# Fitting a minibinder to a BACON domain protein

How can a small helical protein grip a surface that mixes greasy side chains with charges and amides? It has to cover the hydrophobic groups while leaving the polar ones with partners or access to water. That was the problem posed by this site on a BACON domain-containing protein from Flavobacterium.

Target sequence: MSKIRVYFTFLLIGFSIISCDRNEDGKADDDIKLSKKDIIMESSQSSYTVETRSTDYWLNEIFLDGKATDLSTINNLGKNWIVVHPEYQVERKEDGKKIVITMNKNNSNADRILMITLQHGNYFDGIRVTQKK

Starting 76-residue minibinder: RFPFFFDFFEGRLPSLRKYFDEYLKDGPDDDELTEDDVALFEAAAEDPEDPENQEILFDFYAFLSNYRRRLQLAQQ

The two are predicted to dock like this:
């Protein structure tokens, strides 16, 4: 017996029961409540701020064009941190209420995709930034 | 249900593979993955474009991501 399948079967049953009572607008509860999930940025350097109504979540991973950034230098479980990468910067500030995304100029011949994934328990959500070439 | 996750899931397979391998090597003695778990993961990873396999891979990813969080908290 796979314990992973048993474990998530029990979680799905419990989650579904709770969600039915809480989901008045026809969807499962949104544990993070991002103000925007799909962002299109121009080729030039610029920043965009996303707000969350919940602060009880943490940074899971950040991917640039499918390549994960090493997060070992920050406390990604905290409500205030900054990830500095040669091509971007992502900051969580104001005690977890804001995520500020800065993309450096795109000097490549292709659109760049930055994915910021967030987590609360078994709930995952994310911000997709498409930076034009 | 998880449109952003499934849209890029194949790009996340290297992270998932890394977390899975680390758990097998260094995971807790009292909560080890079973032989059935390992077989399930490996079979799903061979065809990650199959939606049923993506659900299985997501379950492993969620499990391992929460384990990694517990390790980080224990080290604070």
């Amino acid at each position: 017996m796979s314990k992973i399948r048993v474990y998530f079967t029990f979680l799905l049953i419990g989650f579904s029961i709770i969600s039915c009572d809480r989901n008045e607008d026809g969807k499962a509860d949104d544990d993070i409540k991002l103000s925007k999930k799909d962002i299109i940025m121009e080729s030039s350097q610029s920043s965009y701020t996303v707000e969350t109504r919940s602060t009880d979540y943490w940074l899971n991973e950040i991917f640039l064009d499918g390549k994960a950034t090493d997060l070992s230098t920050i406390n990604n479980l905290g409500k205030n941190w900054i990830v500095v990468h040669p091509e971007y910067q992502v900051e969580r500030k104001e005690d977890g209420k804001k995520i500020v995304i800065t993309m450096n100029k795109n000097n490549s011949n292709a659109d760049r995709i930055l994915m910021i994934t967030l987590q609360h328990g078994n709930y995952f959500d994310g911000i997709r930034v498409t930076q034009k070439k | 249900r998880f449109p952003f996750f499934f849209d890029f899931f194949e790009g996340r397979l290297p992270s998932l593979r890394k977390y899975f391998d680390e758990y097998l090597k260094d995971g807790p003695d009292d909560d080890e993955l079973t032989e059935d778990d390992v077989a399930l993961f490996e079979a799903a990873a061979e065809d990650p474009e199959d939606p049923e396999n993506q659900e299985i891979l997501f379950d492993f990813y969620a499990f391992l991501s929460n384990y990694r969080r517990r390790l980080q908290l224990a080290q604070q």

All structures and binding changes here were predicted by a computational model, not observed. Each candidate carried one replacement in the binder and was compared with the parent sequence, the best design up to that point.

## 1. Arg1 to Gln

The binder's first residue, Arg1, only grazed target Tyr123. With Gln there, the candidate scored below the parent sequence. The new side chain brushed target Lys37, Tyr123 and Asp125, contacts too faint to explain the decline.

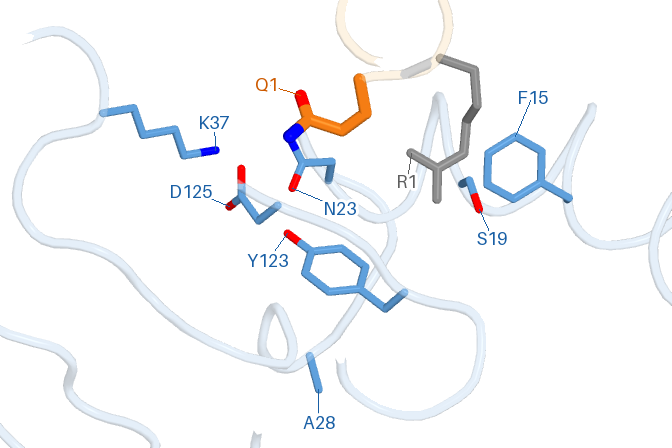
Arg1 to Gln with target Lys37, Tyr123 and Asp125, showing the old side chain in gray, the new in orange and the target in blue. The close-ups each come from a single predicted structure, whose polar contacts are dashed; some don't hold up in repeat predictions, and the text doesn't count them.

## 2. Phe4 to Leu

In the binder's first helix, Phe4 rested against target Met115. Leu was strongly disfavored by the calculation, which found no reliable binding arrangement. Leu is also hydrophobic, so the ring's size and flat shape probably mattered.

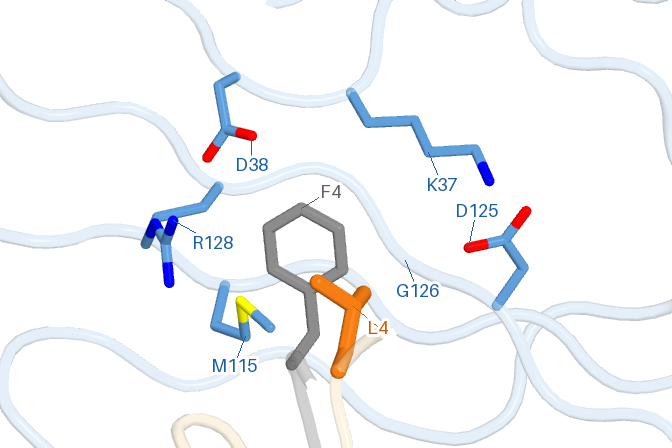
Phe4 to Leu with target Met115, Asp125, Gly126 and Arg128.

## 3. Tyr61 to His

Tyr61, in the binder's fourth helix, hydrogen-bonded to target Asn60 and Glu61 and lay against Asn60 and Phe124. By the model, the His candidate was far less likely to bind, and its placement became uncertain. The shorter ring probably could not reach the polar partners while also covering Phe124.

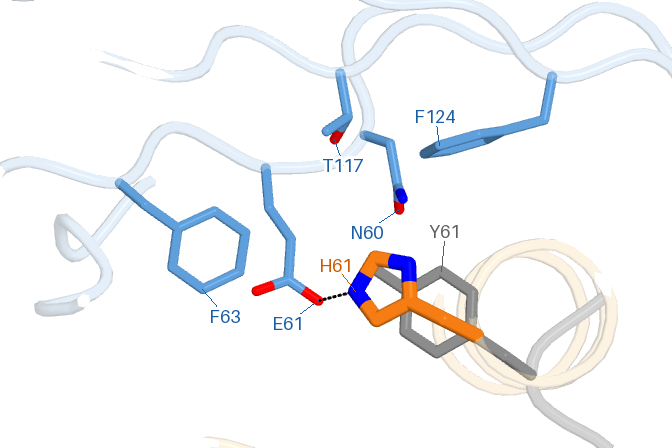
Tyr61 to His with target Asn60, Glu61 and Phe124.

## 4. Ser65 to Leu

One turn along, binder Ser65 lightly touched target Asn60, Gln119 and Phe124. Leu scored far below the parent sequence and gave no dependable complex. Serine's light touch may have reflected a narrow gap with no room for a branched side chain.

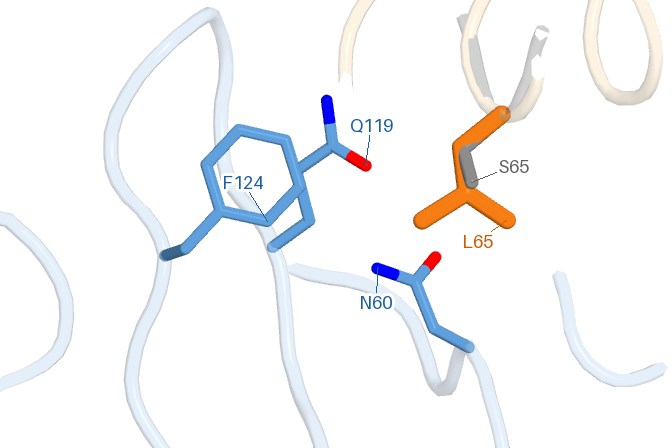
Ser65 to Leu with target Asn60, Gln119 and Phe124.

## 5. Ser65 to Asp

Asp was tried at the same binder position, beside the target's Asn60, Gln119 and Phe124. It was predicted to destabilize the complex severely, leaving the docking in doubt. Even this modest increase in size may have been too much, particularly with a charge to shield from water.

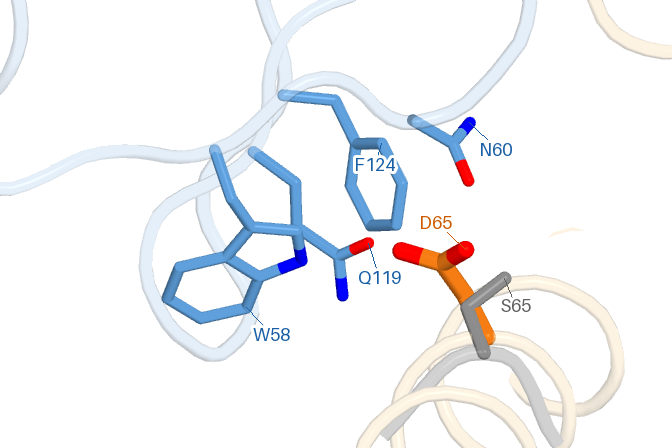
Ser65 to Asp, laid onto the earlier design's pose, with target Trp58, Asn60, Gln119 and Phe124.

## 6. Ala62 to Met

Binder Ala62, also in the fourth helix, nestled against target Phe124. The calculation heavily disfavored Met and could not place the binder with confidence. A methyl group lets a helix approach an aromatic ring closely, and a longer chain may have wedged them apart.

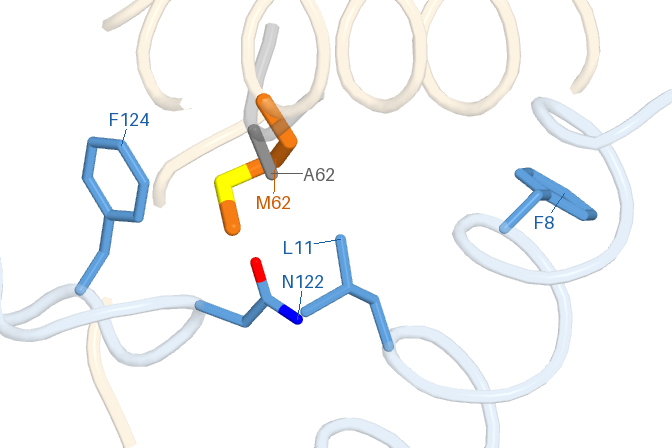
Ala62 to Met with target Phe8, Leu11, Asn122 and Phe124.

## 7. Asn66 to Thr

Binder Asn66 formed hydrogen bonds with target Gln119, Asn122 and the backbone of Gly121. Thr made binding much less likely in the model, and no convincing arrangement emerged. Its short, branched side chain probably could not reproduce the amide's network.

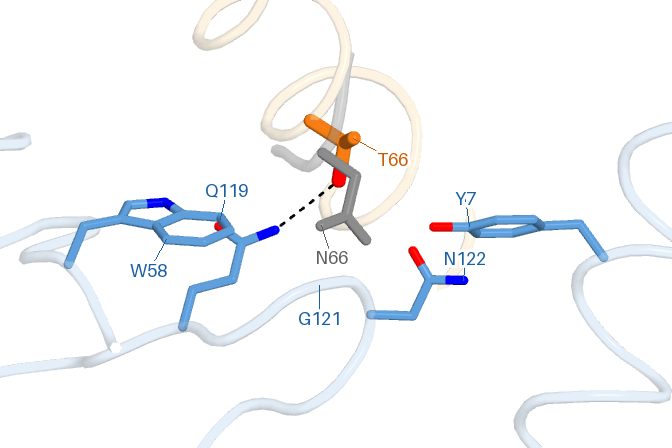
Asn66 to Thr with target Gln119, Gly121 and Asn122.

## 8. Gln72 to Arg

Near the end of the fourth helix, binder Gln72 hydrogen-bonded to target Asn76 and leaned on Leu77. The Arg candidate scored below the parent sequence. It preserved both interactions, so the contacts offered no clear explanation.

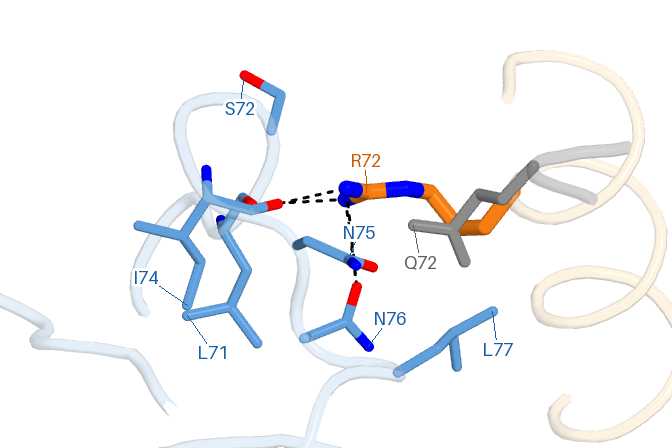
Gln72 to Arg with target Ile74, Asn76 and Leu77.

## 9. Ser65 to Glu

This candidate put Glu where binder Ser65 skimmed target Asn60, Gln119 and Phe124. It was strongly disfavored by the calculation, with no trustworthy fit. Hydrophobic and acidic replacements had now fared alike here, suggesting that size was their shared problem.

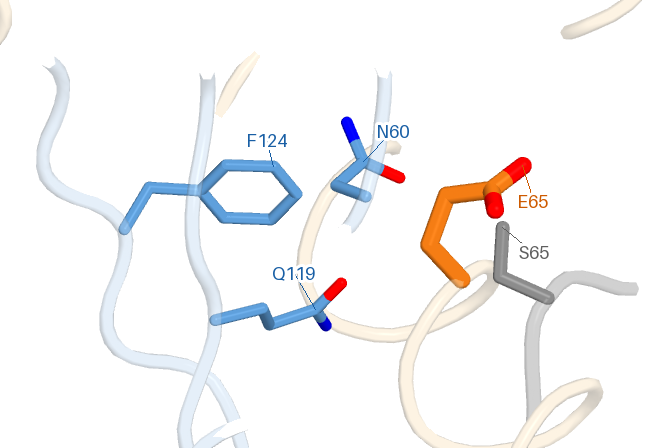
Ser65 to Glu with target Asn60, Gln119 and Phe124.

## 10. Asp7 to Asn

Asp7, in the binder's first helix, formed a salt bridge with target Arg128. Asn was predicted to destabilize the complex. It still hydrogen-bonded to Arg128 and had almost the same shape, which pointed to the lost charge as the likely cost.

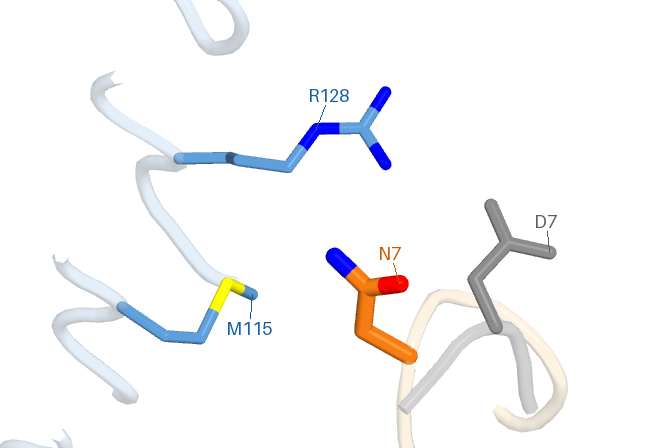
Asp7 to Asn with target Met115 and Arg128.

## 11. Ile56 to Tyr

Ile56, in the binder's fourth helix, had no consistent contact with the target. Tyr scored far below the parent sequence.

The new ring reached target Phe8, while binder Arg12 gained a salt bridge to target Glu61 and binder Glu32 settled against target Lys3. However, binder Asp31 lost its salt bridge to Lys3, and binder Tyr61 and Phe63 lost their packing against target Asn60 and Ile4, respectively. Accommodating the ring may have disturbed more useful contacts than it created.

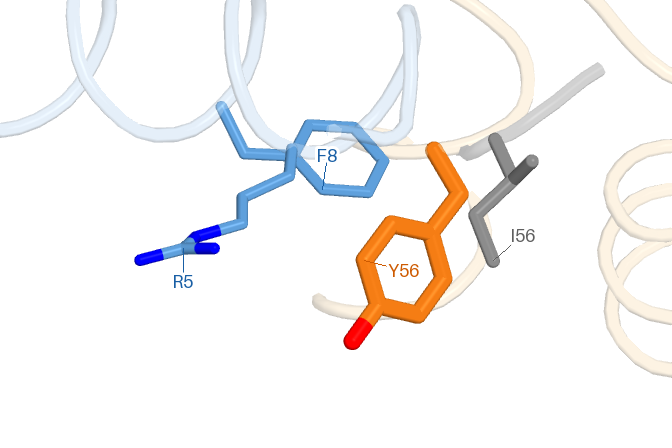
Ile56 to Tyr with target Arg5 and Phe8.

## 12. Gln72 to Asn

Asn shortened binder Gln72, the partner of target Asn76 and Leu77, by one carbon. By the model, this candidate was less likely to bind. It still touched Leu77 but lost the hydrogen bond to Asn76, probably for lack of reach.

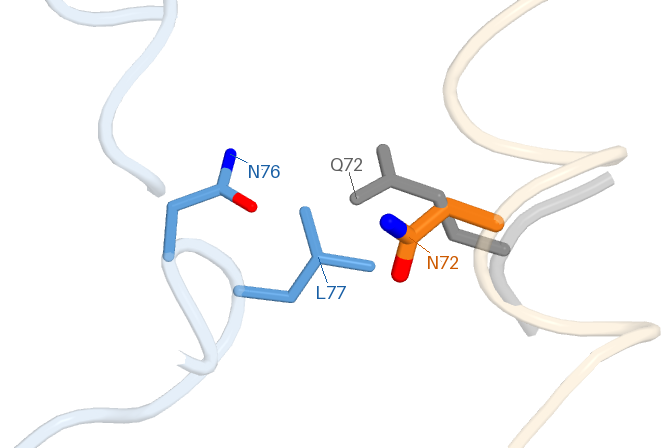
Gln72 to Asn with target Asn76 and Leu77.

## 13. Asp59 to Pro

Binder Asp59 lay against target Phe8. Pro was predicted to destabilize the complex greatly, and the binder's position could not be established. Proline lacks a backbone hydrogen to donate and probably distorted the fourth helix, so this result said little about the need for Asp itself.

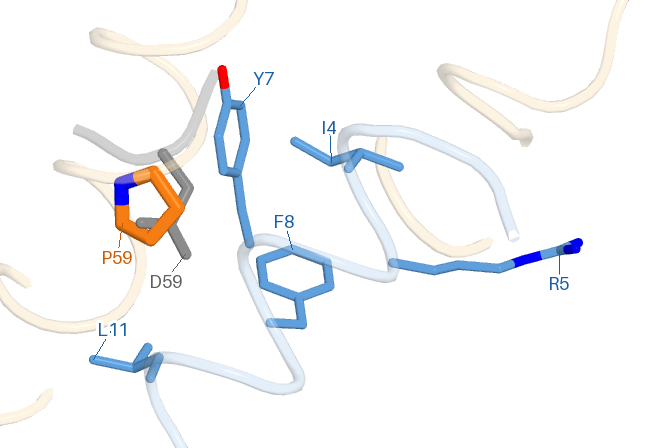
Asp59 to Pro with target Ile4, Arg5 and Phe8.

## 14. Gln72 to Gly

Gly removed the binder side chain that met target Asn76 and Leu77. The candidate scored far below the parent sequence and yielded no credible docking. Glycine could supply neither side-chain interaction and may also have loosened the helix.

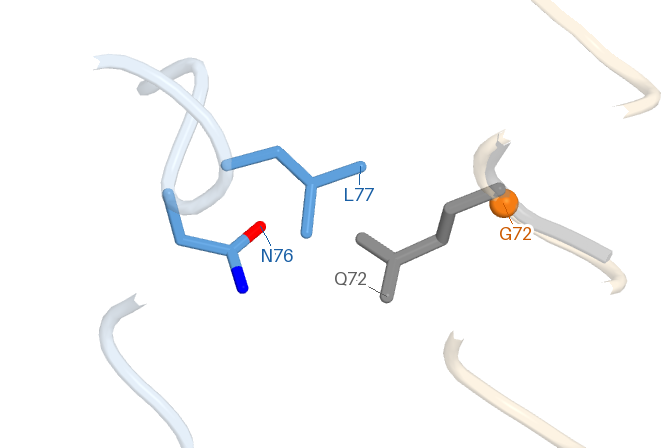
Gln72 to Gly with target Asn76 and Leu77.

## 15. Gln72 to Lys

Lys was next to replace binder Gln72 against target Asn76 and Leu77. It was favored by the calculation, and this candidate became the parent sequence.

Lys kept both interactions and added hydrogen bonds to the backbone of target Leu71 and Ile74, although binder Tyr61 lost its packing against target Asn60. Positive charge alone could not explain the gain, since Arg had scored below Gln. More likely, lysine combined sufficient reach with a compact tip that suited the loop's carbonyl oxygens.

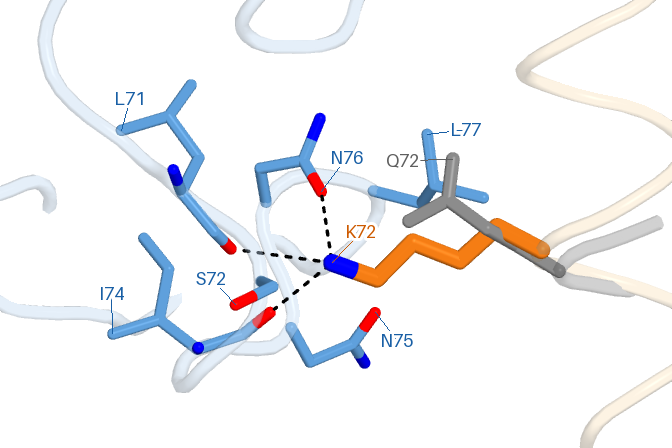
Gln72 to Lys with target Leu71, Ile74, Asn76 and Leu77.

## 16. Lys18 to Arg

Lys18, in the binder's second helix, made no lasting target contact. Arg scored about level with the parent sequence and was not kept. It grazed target Glu61, but the binder shifted: its Leu33 and Asp59 left target Ile4 and Phe8, respectively, and its Asp37 lost a hydrogen bond to target Ser2. These changes had no clear net effect in the prediction.

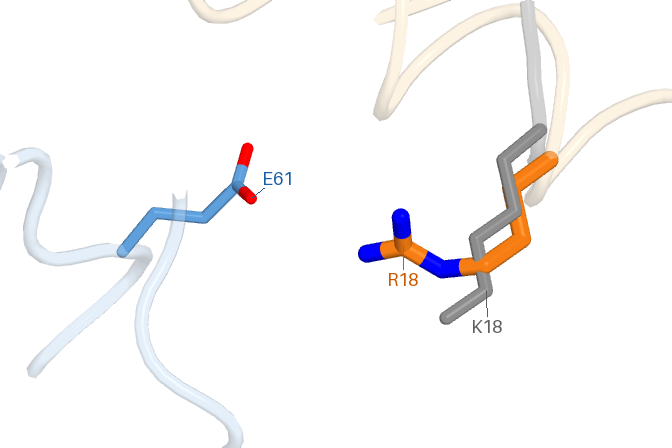
Lys18 to Arg with target Glu61.

## 17. Phe8 to Asn

The binder's own Phe8, in the loop after its first helix, rested on target Met115. Asn was predicted to stabilize the complex and joined Lys72 in the new parent sequence.

Asn8 touched target Phe63 as well as Met115, and binder Phe2 now packed against target Asn122, Tyr123 and Phe124. Meanwhile, binder Tyr19 lost its contacts with target Glu61, and binder Asn66 its hydrogen bond to target Gln119. The smaller loop residue may have let the binder's N-terminal segment settle more snugly.

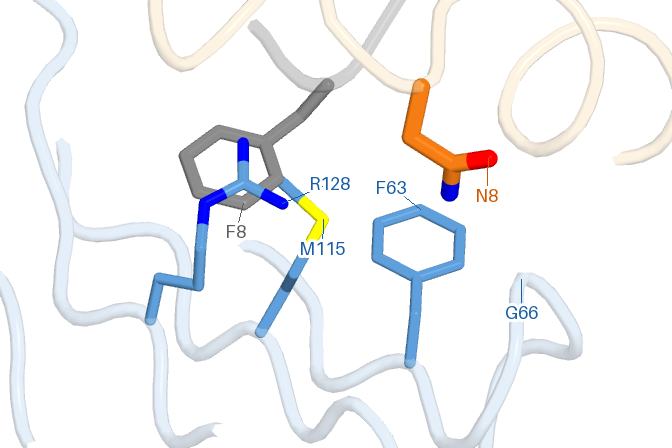
Binder Phe8 to Asn with target Phe63 and Met115.

## 18. Glu32 to Asp

Glu32, in a binder loop, made only glancing contact with target Lys3. Asp left predicted binding essentially unchanged and was not adopted. The shorter side chain had no regular target partner, suggesting that the original contact contributed little.

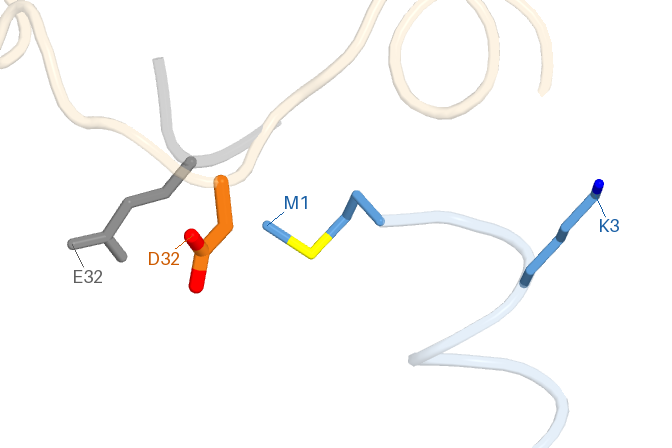
Glu32 to Asp with target Met1 and Lys3.

## The final design

The best design was candidate 17, carrying Gln72 to Lys and Phe8 to Asn. It scored far above the starting sequence, with a confidently predicted interface.

Final sequence: RFPFFFDNFEGRLPSLRKYFDEYLKDGPDDDELTEDDVALFEAAAEDPEDPENQEILFDFYAFLSNYRRRLKLAQQ

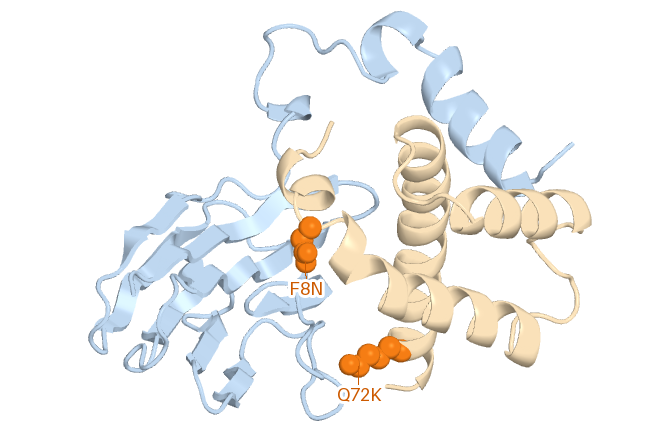
The final complex, with the target in pale blue, the binder in pale orange and the side chains that differ from the start as orange spheres.

## What this target wants

The predictions favor a close-fitting fourth helix with small residues at binder positions 62 and 65: Ala against target Phe124, and Ser, which hydrogen-bonded to target Gln119 in the final model. Around them, they favor Tyr61 for target Asn60, Glu61 and Phe124, and Asn66 for target Gly121 and Asn122. At position 72, long, slender Lys best suits the target loop from Ile74 to Leu77.

Near the binder's N-terminus, the model prefers aromatic Phe4 against the target strands carrying Met115 and Gly126, acidic Asp7 opposite target Arg128, and Asn over Phe at position 8. Binder Arg12 paired with target Glu61, and binder Asp37 held target Ser2 through Ile4, though neither was tested by replacement.

The calculations argue against extra bulk at binder positions 56, 62 and 65, shorter side chains at 4, 61 and 72, Thr at 66, Arg at 72, loss of charge at 1 or 7, and proline within the fourth helix.